User: The target is a DUF5615 domain-containing protein from Halobacteriales, and the binder is an antibody Fv.

Target sequence: MTFRLLLDEMTEGRLAEYLAKMGHDVERVVDCPALGPGTDDGDIVAYAEREERLLVTADDDFLAEHDALDRIGVLFLPDNRMSAFDTANALNEVATQVDQAAIVAHNEPYHLTGRWL

Starting Fv: VH: EVQLQESGPSLVKPSQTLSLTCSVTGDSITDYNWSWIRKFPGNKLEYMGYIGDDGSTYYHPSLKSRISITRDTSKNQYYLQLNSVTTEDTATYYCARDDMSYWGQGTSVTVSS VL: DIVLTQSPATLSVTPGDSVSLSCRASQSVSILFHWYQQKSHESPRLLIKYASFRASGIPSRFSGSGSGTDFTLSINSVETEDFGMYFCQQFYSDVDTFGGGTKLEIK

Backbone model:
Amino acid sequence: MTFRLLLDEMTEGRLAEYLAKMGHDVERVVDCPALGPGTDDGDIVAYAEREERLLVTADDDFLAEHDALDRIGVLFLPDNRMSAFDTANALNEVATQVDQAAIVAHNEPYHLTGRWL
Amino acid sequence: EVQLQESGPSLVKPSQTLSLTCSVTGDSITDYNWSWIRKFPGNKLEYMGYIGDDGSTYYHPSLKSRISITRDTSKNQYYLQLNSVTTEDTATYYCARDDMSYWGQGTSVTVSS
Amino acid sequence: DIVLTQSPATLSVTPGDSVSLSCRASQSVSILFHWYQQKSHESPRLLIKYASFRASGIPSRFSGSGSGTDFTLSINSVETEDFGMYFCQQFYSDVDTFGGGTKLEIK
């Protein structure tokens, strides 16, 4: 399966490039006319919900935001030691095993670690 | 097949600079983070630092004043320099992909007058 | 620095025994934690990644558990090829550290 993704502003641009090459529909917060840099978390969540995109983030604030987790799917990056290539491959492996709708319904972040590699 | 191979001198005099090369085949070094680890006599392992896929570096704070990790992407190699060595730097030095899935075979370095 | 304390320092067993190796962190490292095996004259080998996931090619007799500060490596029915050193590593903090190792040796 391919995912519809929204990458937050702290993610590396090479991650977006790898994911797009793998066939995912990738959008970055920094490139969205409606969002841009410094956009409030609530506006990011509303955008992801409206556009039906999974949020990819290293921001641990999303680990306990029940309102956000009830509305959107979150792919969380807890391991800051992963390269962009490894992160893209881990995400792509999740996409082979789990539908986007199942991630949205999960109510918990999926942790993108090297366990998927 | 991913392979890493350390190379460099096996004997270095105190106060000199230790310089090691890790040659990588099977991967592009720009796709991963790459680390140096050493094992002291007595089986103590120390993580020394890494160079990231983007060329950024991280160093163990105890080494930060003396260590440099660099790379040459055209040769698919990365390097360790450790300045002002003492006998306490005597160890087996390993290069590894930073996810720890692939290691070099290790190179033994003795620091002695 | 986060100190990882491995126990026991040495574990003498007969092939077929089941064993557990302990690694305790001085503060929480979440699941950013690996186990390694190192046999004589070999480089370290990644056994268990992220506390509980076997690395590729690792036999199912190896398993890991724990999160935070207390971690366990279990070997169900030790085989002769399993003798050697076992190390834990944390990479949660800016300063990666390894444990002092446990030697698994034949009784």
């Amino acid at each position: 399966m391919t995912f519809r993704l929204l990458l937050d502003e702290m993610t590396e641009g090479r991650l977006a490039e790898y994911l797009a090459k793998m066939g995912h529909d990738v959008e970055r917060v920094v490139d969205c006319p409606a969002l841009g840099p410094g956009t409030d978390d609530g506006d990011i969540v509303a955008y992801a919900e409206r556009e039906e995109r999974l949020l990819v983030t290293a921001d641990d604030d999303f680990l306990a935001e029940h309102d956000a987790l009830d509305r959107i799917g979150v792919l969380f990056l807890p391991d800051n030691r992963m390269s962009a290539f490894d992160t893209a491959n881990a995400l792509n492996e999740v996409a082979t095993q789990v539908d986007q709708a199942a991630i949205v319904a999960h109510n918990e972040p999926y942790h993108l670690t090297g366990r998927w590699l | 097949e991913v392979q890493l191979q350390e190379s460099g001198p096996s004997l270095v005099k105190p106060s000199q600079t230790l310089s090691l090369t890790c040659s990588v085949t099977g991967d592009s070094i720009t796709d991963y983070n790459w680390s140096w680890i050493r094992k002291f006599p007595g089986n103590k392992l120390e993580y020394m630092g890494y160079i990231g896929d983007d060329g950024s570096t991280y160093y163990h704070p105890s080494l930060k004043s003396r260590i440099s990790i660099t790379r040459d992407t055209s040769k698919n190699q990365y390097y360790l320099q450790l300045n002002s060595v003492t006998t306490e730097d005597t160890a087996t030095y390993y290069c590894a992909r930073d996810d720890m899935s692939y290691w070099g075979q290790g190179t033994s370095v003795t620091v002695s007058s | 620095d986060i100190v990882l304390t491995q126990s026991p320092a040495t574990l003498s067993v007969t092939p077929g025994d089941s064993v557990s190796l302990s690694c305790r962190a001085s503060q929480s490292v979440s699941i950013l934690f690996h186990w390694y095996q190192q046999k004589s004259h070999e480089s370290p080998r990644l056994l268990i990644k992220y506390a509980s996931f076997r690395a590729s090619g690792i036999p199912s007799r190896f398993s890991g558990s724990g999160s935070g500060t207390d971690f366990t490596l279990s070997i169900n029915s030790v085989e002769t090829e399993d003798f050697g050193m076992y190390f834990c590593q944390q990479f949660y903090s800016d300063v990666d550290t390894f444990g002092g190792g446990t030697k698994l040796e034949i009784k």

Where does the antibody sit?

Reply: The site centres on target Asp79 to Asp86, where a loop carrying Arg81 runs into a helix carrying Phe85. The heavy chain (HC) also reaches target Arg14 and Tyr18, while the light chain (LC) meets target Thr113, Gly114, Arg115 and Leu117. Numbering is sequential along each chain, rather than by an antibody scheme. However plausible they seem, all structures and binding effects here are computed, not measured.

User: Each round is compared with the best design so far, called the reference. What is your verdict on HC D99N + LC F53G: a help, a hindrance, or neither?

Reply: A predicted hindrance. HC Asn99 removes a negative charge close to target Asp86, which should be welcome, but glycine gives up the LC Phe53 ring that rests against target Arg115. The lost packing may outweigh the relief from repulsion.

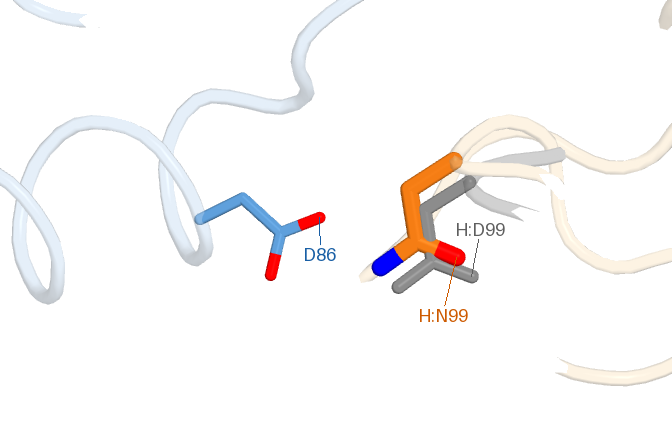
HC D99N beside target Asp86, with the old side chain in gray, the new one in orange and the target in blue. Here and below, any dashes link polar atoms that lie close in one sampled model; the text follows the consensus of the predictions, so the two can differ.

User: Can HC D53Q + LC L32H be regarded as beneficial for engaging the target?

Reply: No, it is predicted to be very detrimental, with no dependable placement of the antibody. In the reference, HC Asp53 forms a salt bridge with target Arg14 and hydrogen-bonds to the target's Ala84 backbone, while LC Leu32 touches target Asp79. A longer, neutral glutamine may be a poor substitute for that aspartate.

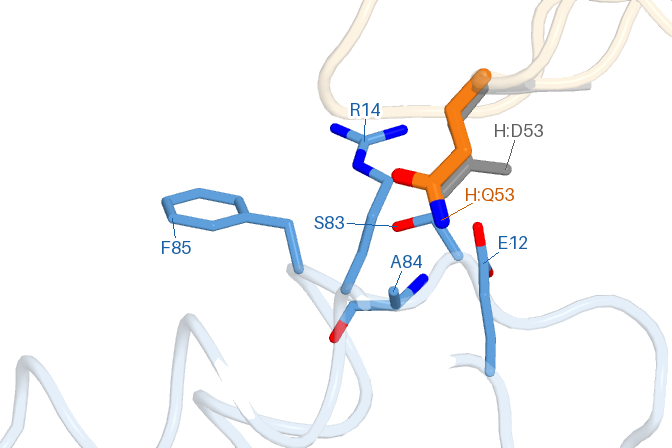
HC D53Q overlaid on the reference complex, near target Glu12, Arg14, Ser83 and Ala84.

User: Does HC Y32H + HC N33H make the antibody stickier?

Reply: Yes, stickier by prediction, and both swaps enter the reference. Like the tyrosine before it, HC His32 lies against target Phe85, but it also hydrogen-bonds to target Asp86. HC His33 trades asparagine's bond to the target's Arg81 backbone for packing against target Arg81 and Ser83. Compact, polar rings seem to suit this mixed surface, though neither swap is tested alone.

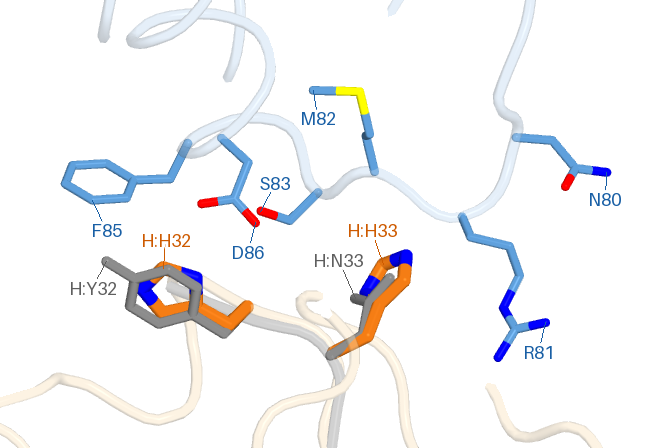
HC Y32H + HC N33H with target Arg81, Ser83, Phe85 and Asp86.

User: Is HC D31E + LC F53W + LC F91Y a help, a hindrance, or neither?

Reply: Neither, really, in the prediction, so the reference stays. HC Glu31 loses aspartate's salt bridge to target Arg14 and hydrogen bond to target Tyr18. LC Tyr91 gains a hydrogen bond to target Asp79, which phenylalanine only grazes, and LC Trp53 keeps a ring against target Arg115. Gains and losses may cancel.

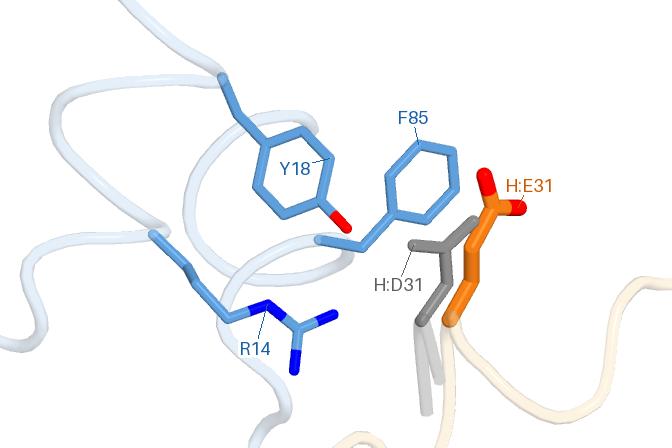
HC D31E with target Arg14, Tyr18 and Phe85.

User: Would HC H33D + HC D98G + LC F91Q count as beneficial?

Reply: No, it is computed to be strongly detrimental, and no trustworthy complex emerges. The swaps remove the HC His33 ring and the HC Asp98 salt bridge from target Arg81, along with the faint touch of LC Phe91. Stripping that arginine of partners is a plausible cause.

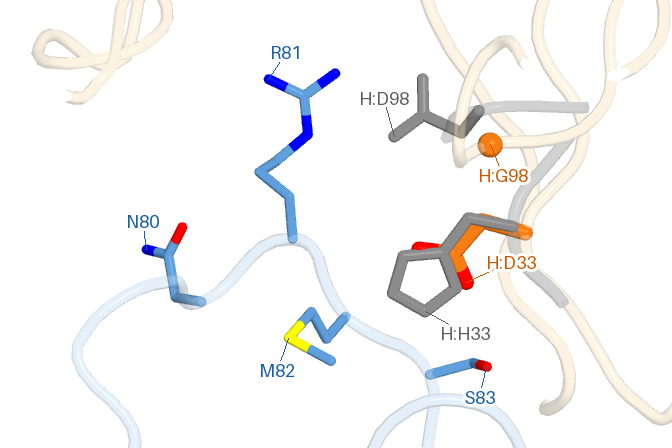
HC H33D + HC D98G superimposed on the reference complex, beside target Asn80 to Ser83.

User: Is the antibody stickier with HC H32V + LC L32I?

Reply: No, it is modelled as far less sticky. HC Val32 hardly reaches target Phe85 and Asp86, losing histidine's packing and hydrogen bond. Nearby, HC Thr30 and Asp31 lose hydrogen bonds to target Arg14 and Tyr18, respectively. LC Ile32 still meets target Asp79 and adds target Pro78, so suspicion falls mainly on the valine.

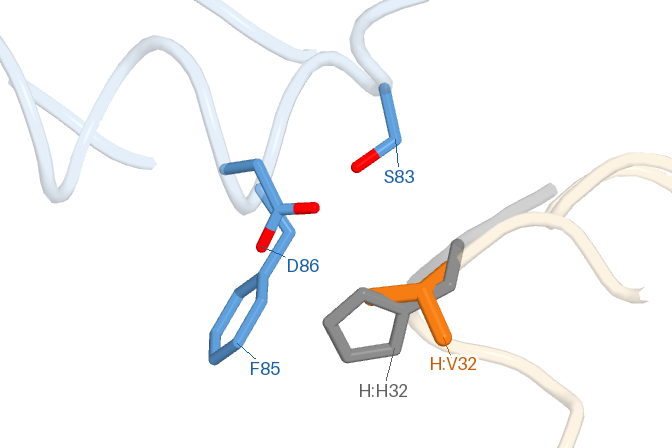
HC H32V with target Ser83, Phe85 and Asp86.

User: Does HC H33N + LC Y50H + LC F53Q help, hinder, or do neither?

Reply: It hinders predicted binding greatly, leaving the arrangement uncertain. In the reference, LC Tyr50 hydrogen-bonds to target Asp79 and the target's Gly114 backbone, and joins LC Phe53 against target Arg115. HC Asn33 is accommodated in the starting design, so replacing the LC rings is the likelier problem.

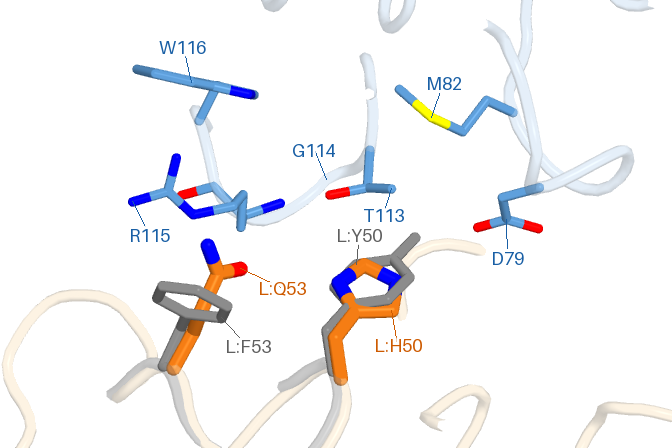
LC Y50H + LC F53Q overlaid on the reference complex, near target Asp79, Thr113, Gly114 and Arg115.

User: Can HC D31P + HC H33R + LC Y50D be considered beneficial?

Reply: No, it is expected to be highly detrimental, and its contacts cannot be read reliably. Proline cannot keep the HC Asp31 salt bridge to target Arg14. HC Arg33 would put positive charge where histidine meets target Arg81, and LC Asp50 negative charge where tyrosine meets target Asp79. Any of these could hurt.

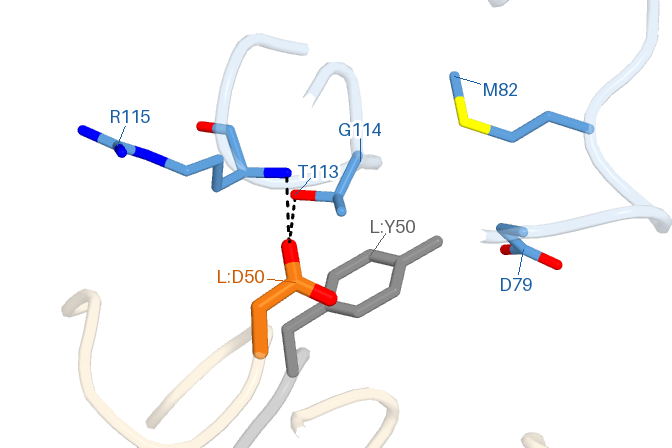
LC Y50D with target Asp79, Thr113, Gly114 and Arg115.

User: Does HC Y50F + LC F53Y + LC D96Y make it stickier?

Reply: No, much less sticky in the prediction. LC Tyr96 touches target Arg81 but cannot replace aspartate's salt bridge. HC Phe50 lacks tyrosine's steady contact with that arginine, and HC Tyr47 loses its hydrogen bond to it. LC Tyr53 adds a hydrogen bond to target Arg115, apparently too little to compensate.

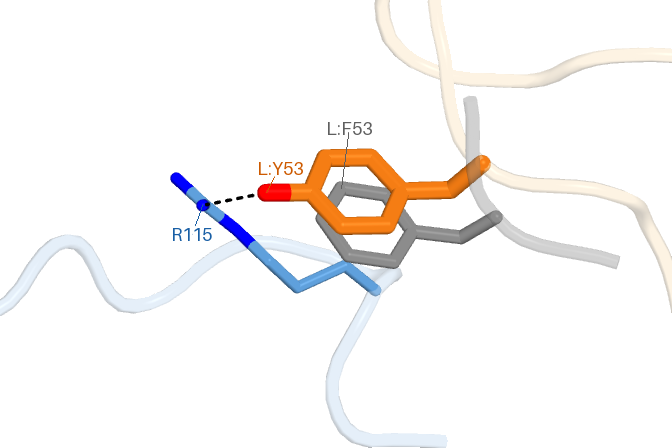
LC F53Y with target Arg115.

User: What is your verdict on LC K49E + LC F53S + LC D96E?

Reply: A major predicted hindrance, with no clear binding geometry. LC Lys49 donates hydrogen bonds to the target backbone at Gly114 and Leu117, which glutamate cannot do. Serine removes the ring beside target Arg115. LC Glu96 keeps its charge, but its extra length may fit target Arg81 poorly.

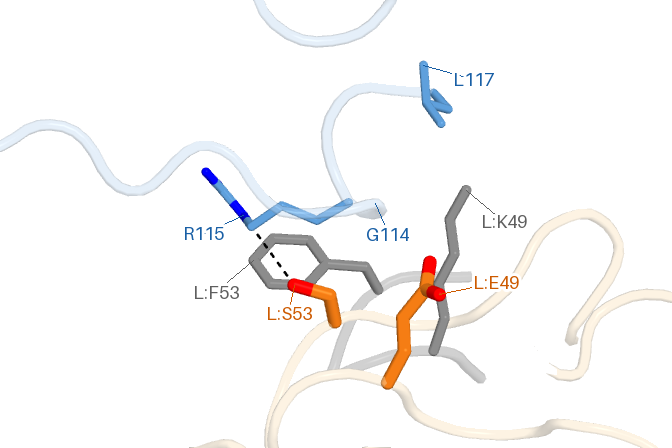
LC K49E + LC F53S with target Gly114, Arg115 and Leu117.

User: Is HC Y50N + LC D96Y beneficial for engagement?

Reply: No, it is modelled as severely detrimental, and the antibody finds no convincing position. Target Arg81 is again deprived of the HC Tyr50 ring and the LC Asp96 charge. This suggests the pair matters, without separating their contributions.

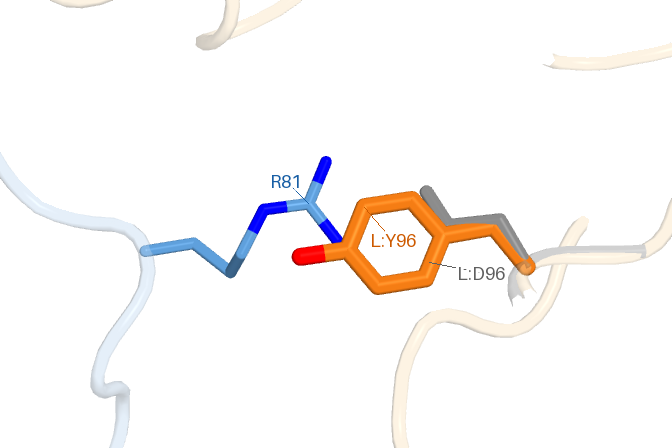
LC D96Y superimposed on the reference complex, beside target Arg81.

User: Would HC Y50Q + HC D53N + LC K49Y give a stickier antibody?

Reply: No, a far less sticky one by prediction. In the reference, HC Tyr50 leans on target Arg81, HC Asp53 bonds to the target's Ala84 backbone, and LC Lys49 to its Gly114 and Leu117 backbone. With separate patches altered and no reliable complex, the contacts cannot identify the cause.

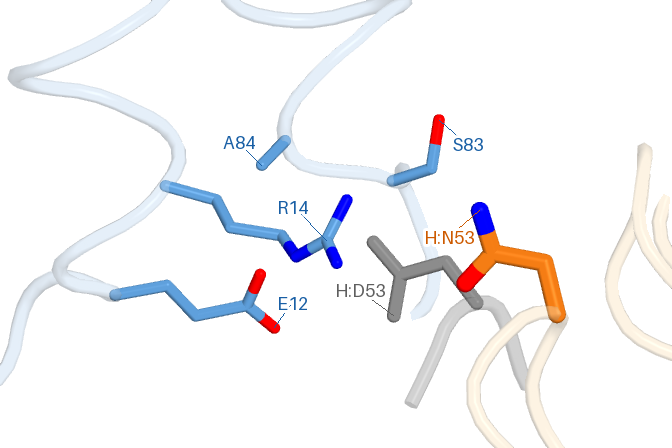
HC D53N with target Glu12, Arg14, Ser83 and Ala84.

User: How about HC D31L + LC L32K + LC D94N: help, hindrance, or neither?

Reply: A predicted help, and this becomes the reference. HC Leu31 gives up aspartate's polar links to target Arg14 and Tyr18, instead nestling against target Tyr18 and Phe85 while keeping its backbone bond to target Ser83. LC Lys32 turns simple contact with target Asp79 into a salt bridge, though LC Tyr50 loses its hydrogen bond there. LC Asn94 hydrogen-bonds to target Arg81, where aspartate has no lasting contact, and HC His33 gains a bond to the target's Asn80 backbone. Each swap looks well matched, but none can take sole credit.

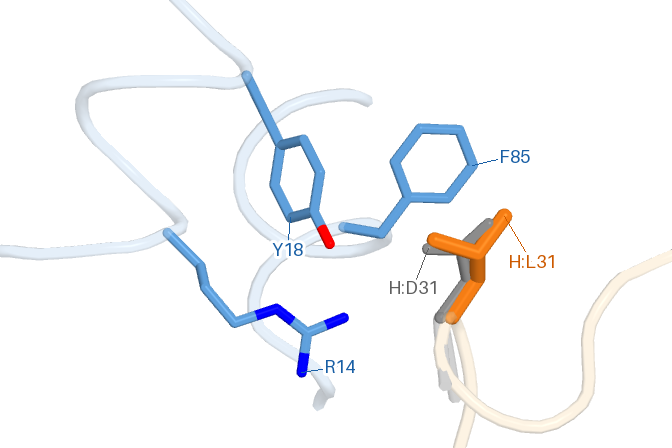
HC D31L with target Arg14, Tyr18 and Phe85.

User: Can HC L31S + HC D98T + LC D96E be regarded as beneficial?

Reply: No, it is computed to be very detrimental, with the interface left unresolved. Serine offers less surface than HC Leu31 to target Tyr18 and Phe85. Of the aspartates paired with target Arg81, one loses its charge and the other grows longer, which probably disrupts that arginine's surroundings.

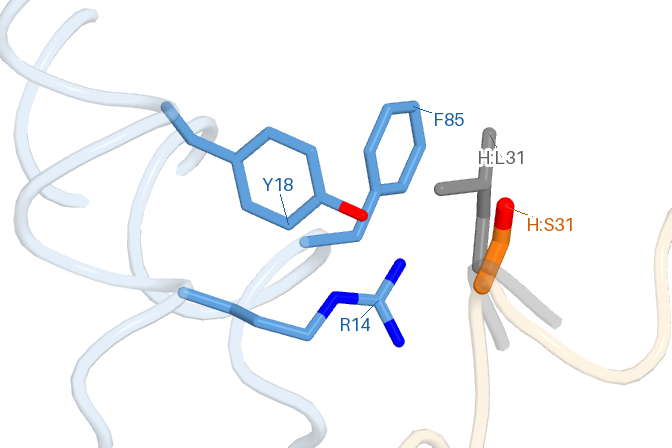
HC L31S with target Arg14, Tyr18 and Phe85.

User: Does HC H33F + LC K32M + LC K49R make it stickier?

Reply: No, it is predicted to be much less sticky. HC Phe33 keeps histidine's packing but loses the hydrogen bond to the target's Asn80 backbone, and LC Met32 forfeits the salt bridge to target Asp79. LC Arg49 preserves lysine's backbone bonds but not its contact with target Arg115. The antibody also shifts, and HC Leu31 leaves target Tyr18. Similar shape seems insufficient without the polar groups.

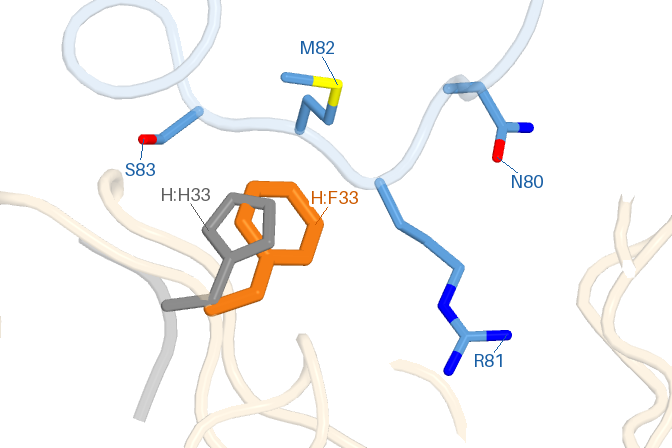
HC H33F with target Asn80, Arg81, Met82 and Ser83.

User: Is HC Y50F + LC Y50N + LC F53V a help, a hindrance, or neither?

Reply: A large hindrance in the prediction, which yields no credible complex. The LC swaps remove the rings covering target Thr113 to Arg115, while HC Tyr50, beside target Arg81, loses its hydroxyl. Both kinds of loss appear in earlier setbacks, so either could contribute.

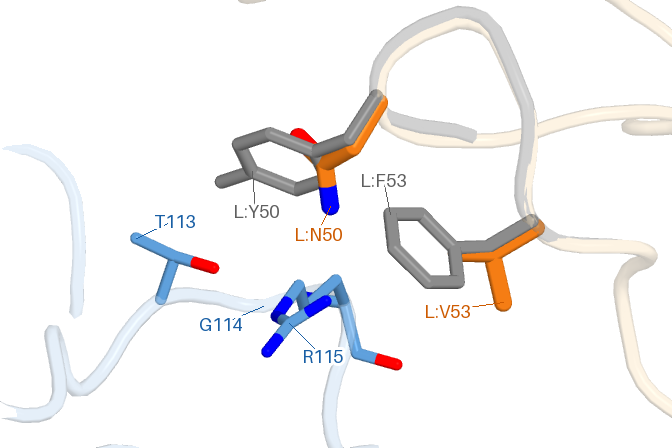
LC Y50N + LC F53V overlaid on the reference complex, near target Thr113, Gly114 and Arg115.

User: Which design comes out best overall?

Reply: The one carrying HC D31L + HC Y32H + HC N33H + LC L32K + LC D94N. It is predicted to bind far better than the start, with a confidently modelled interface.

Its sequence: VH: EVQLQESGPSLVKPSQTLSLTCSVTGDSITLHHWSWIRKFPGNKLEYMGYIGDDGSTYYHPSLKSRISITRDTSKNQYYLQLNSVTTEDTATYYCARDDMSYWGQGTSVTVSS VL: DIVLTQSPATLSVTPGDSVSLSCRASQSVSIKFHWYQQKSHESPRLLIKYASFRASGIPSRFSGSGSGTDFTLSINSVETEDFGMYFCQQFYSNVDTFGGGTKLEIK

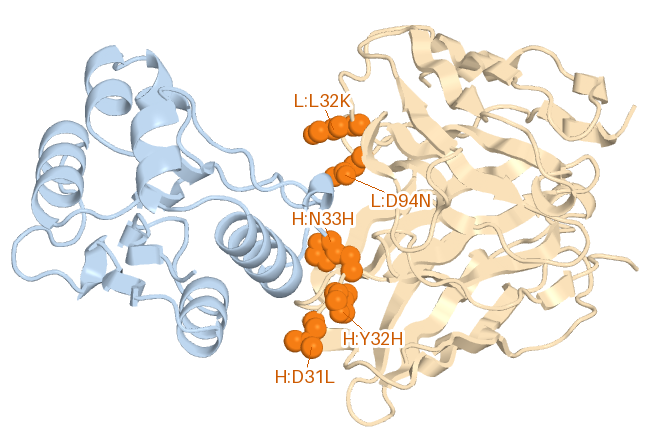
The whole final complex, with the target in pale blue, the binder in pale orange and side chains that differ from the start as orange spheres.

User: What does this target want from a binder?

Reply: The predictions favor surrounding target Arg81 with aspartates at HC 98 and LC 96, tyrosines at HC 47 and HC 50, and a hydrogen-bonding asparagine at LC 94. Alongside, they favor histidines at HC 32 and HC 33, which both pack and hydrogen-bond, and leucine at HC 31 against target Tyr18 and Phe85. Opposite charges complete this region: HC Asp53 for target Arg14, and LC Lys32 for target Asp79. Around target Gly114 and Arg115, the preference is for LC Lys49 as a donor to the backbone, with aromatic rings at LC 50 and LC 53.

They disfavor removing or lengthening the acids around target Arg81, shrinking the interface rings, replacing the histidines with nonpolar residues, and introducing like charges beside target Asp79 or Arg81. Because every round combines swaps, these preferences are firmer for whole patches than for any single position.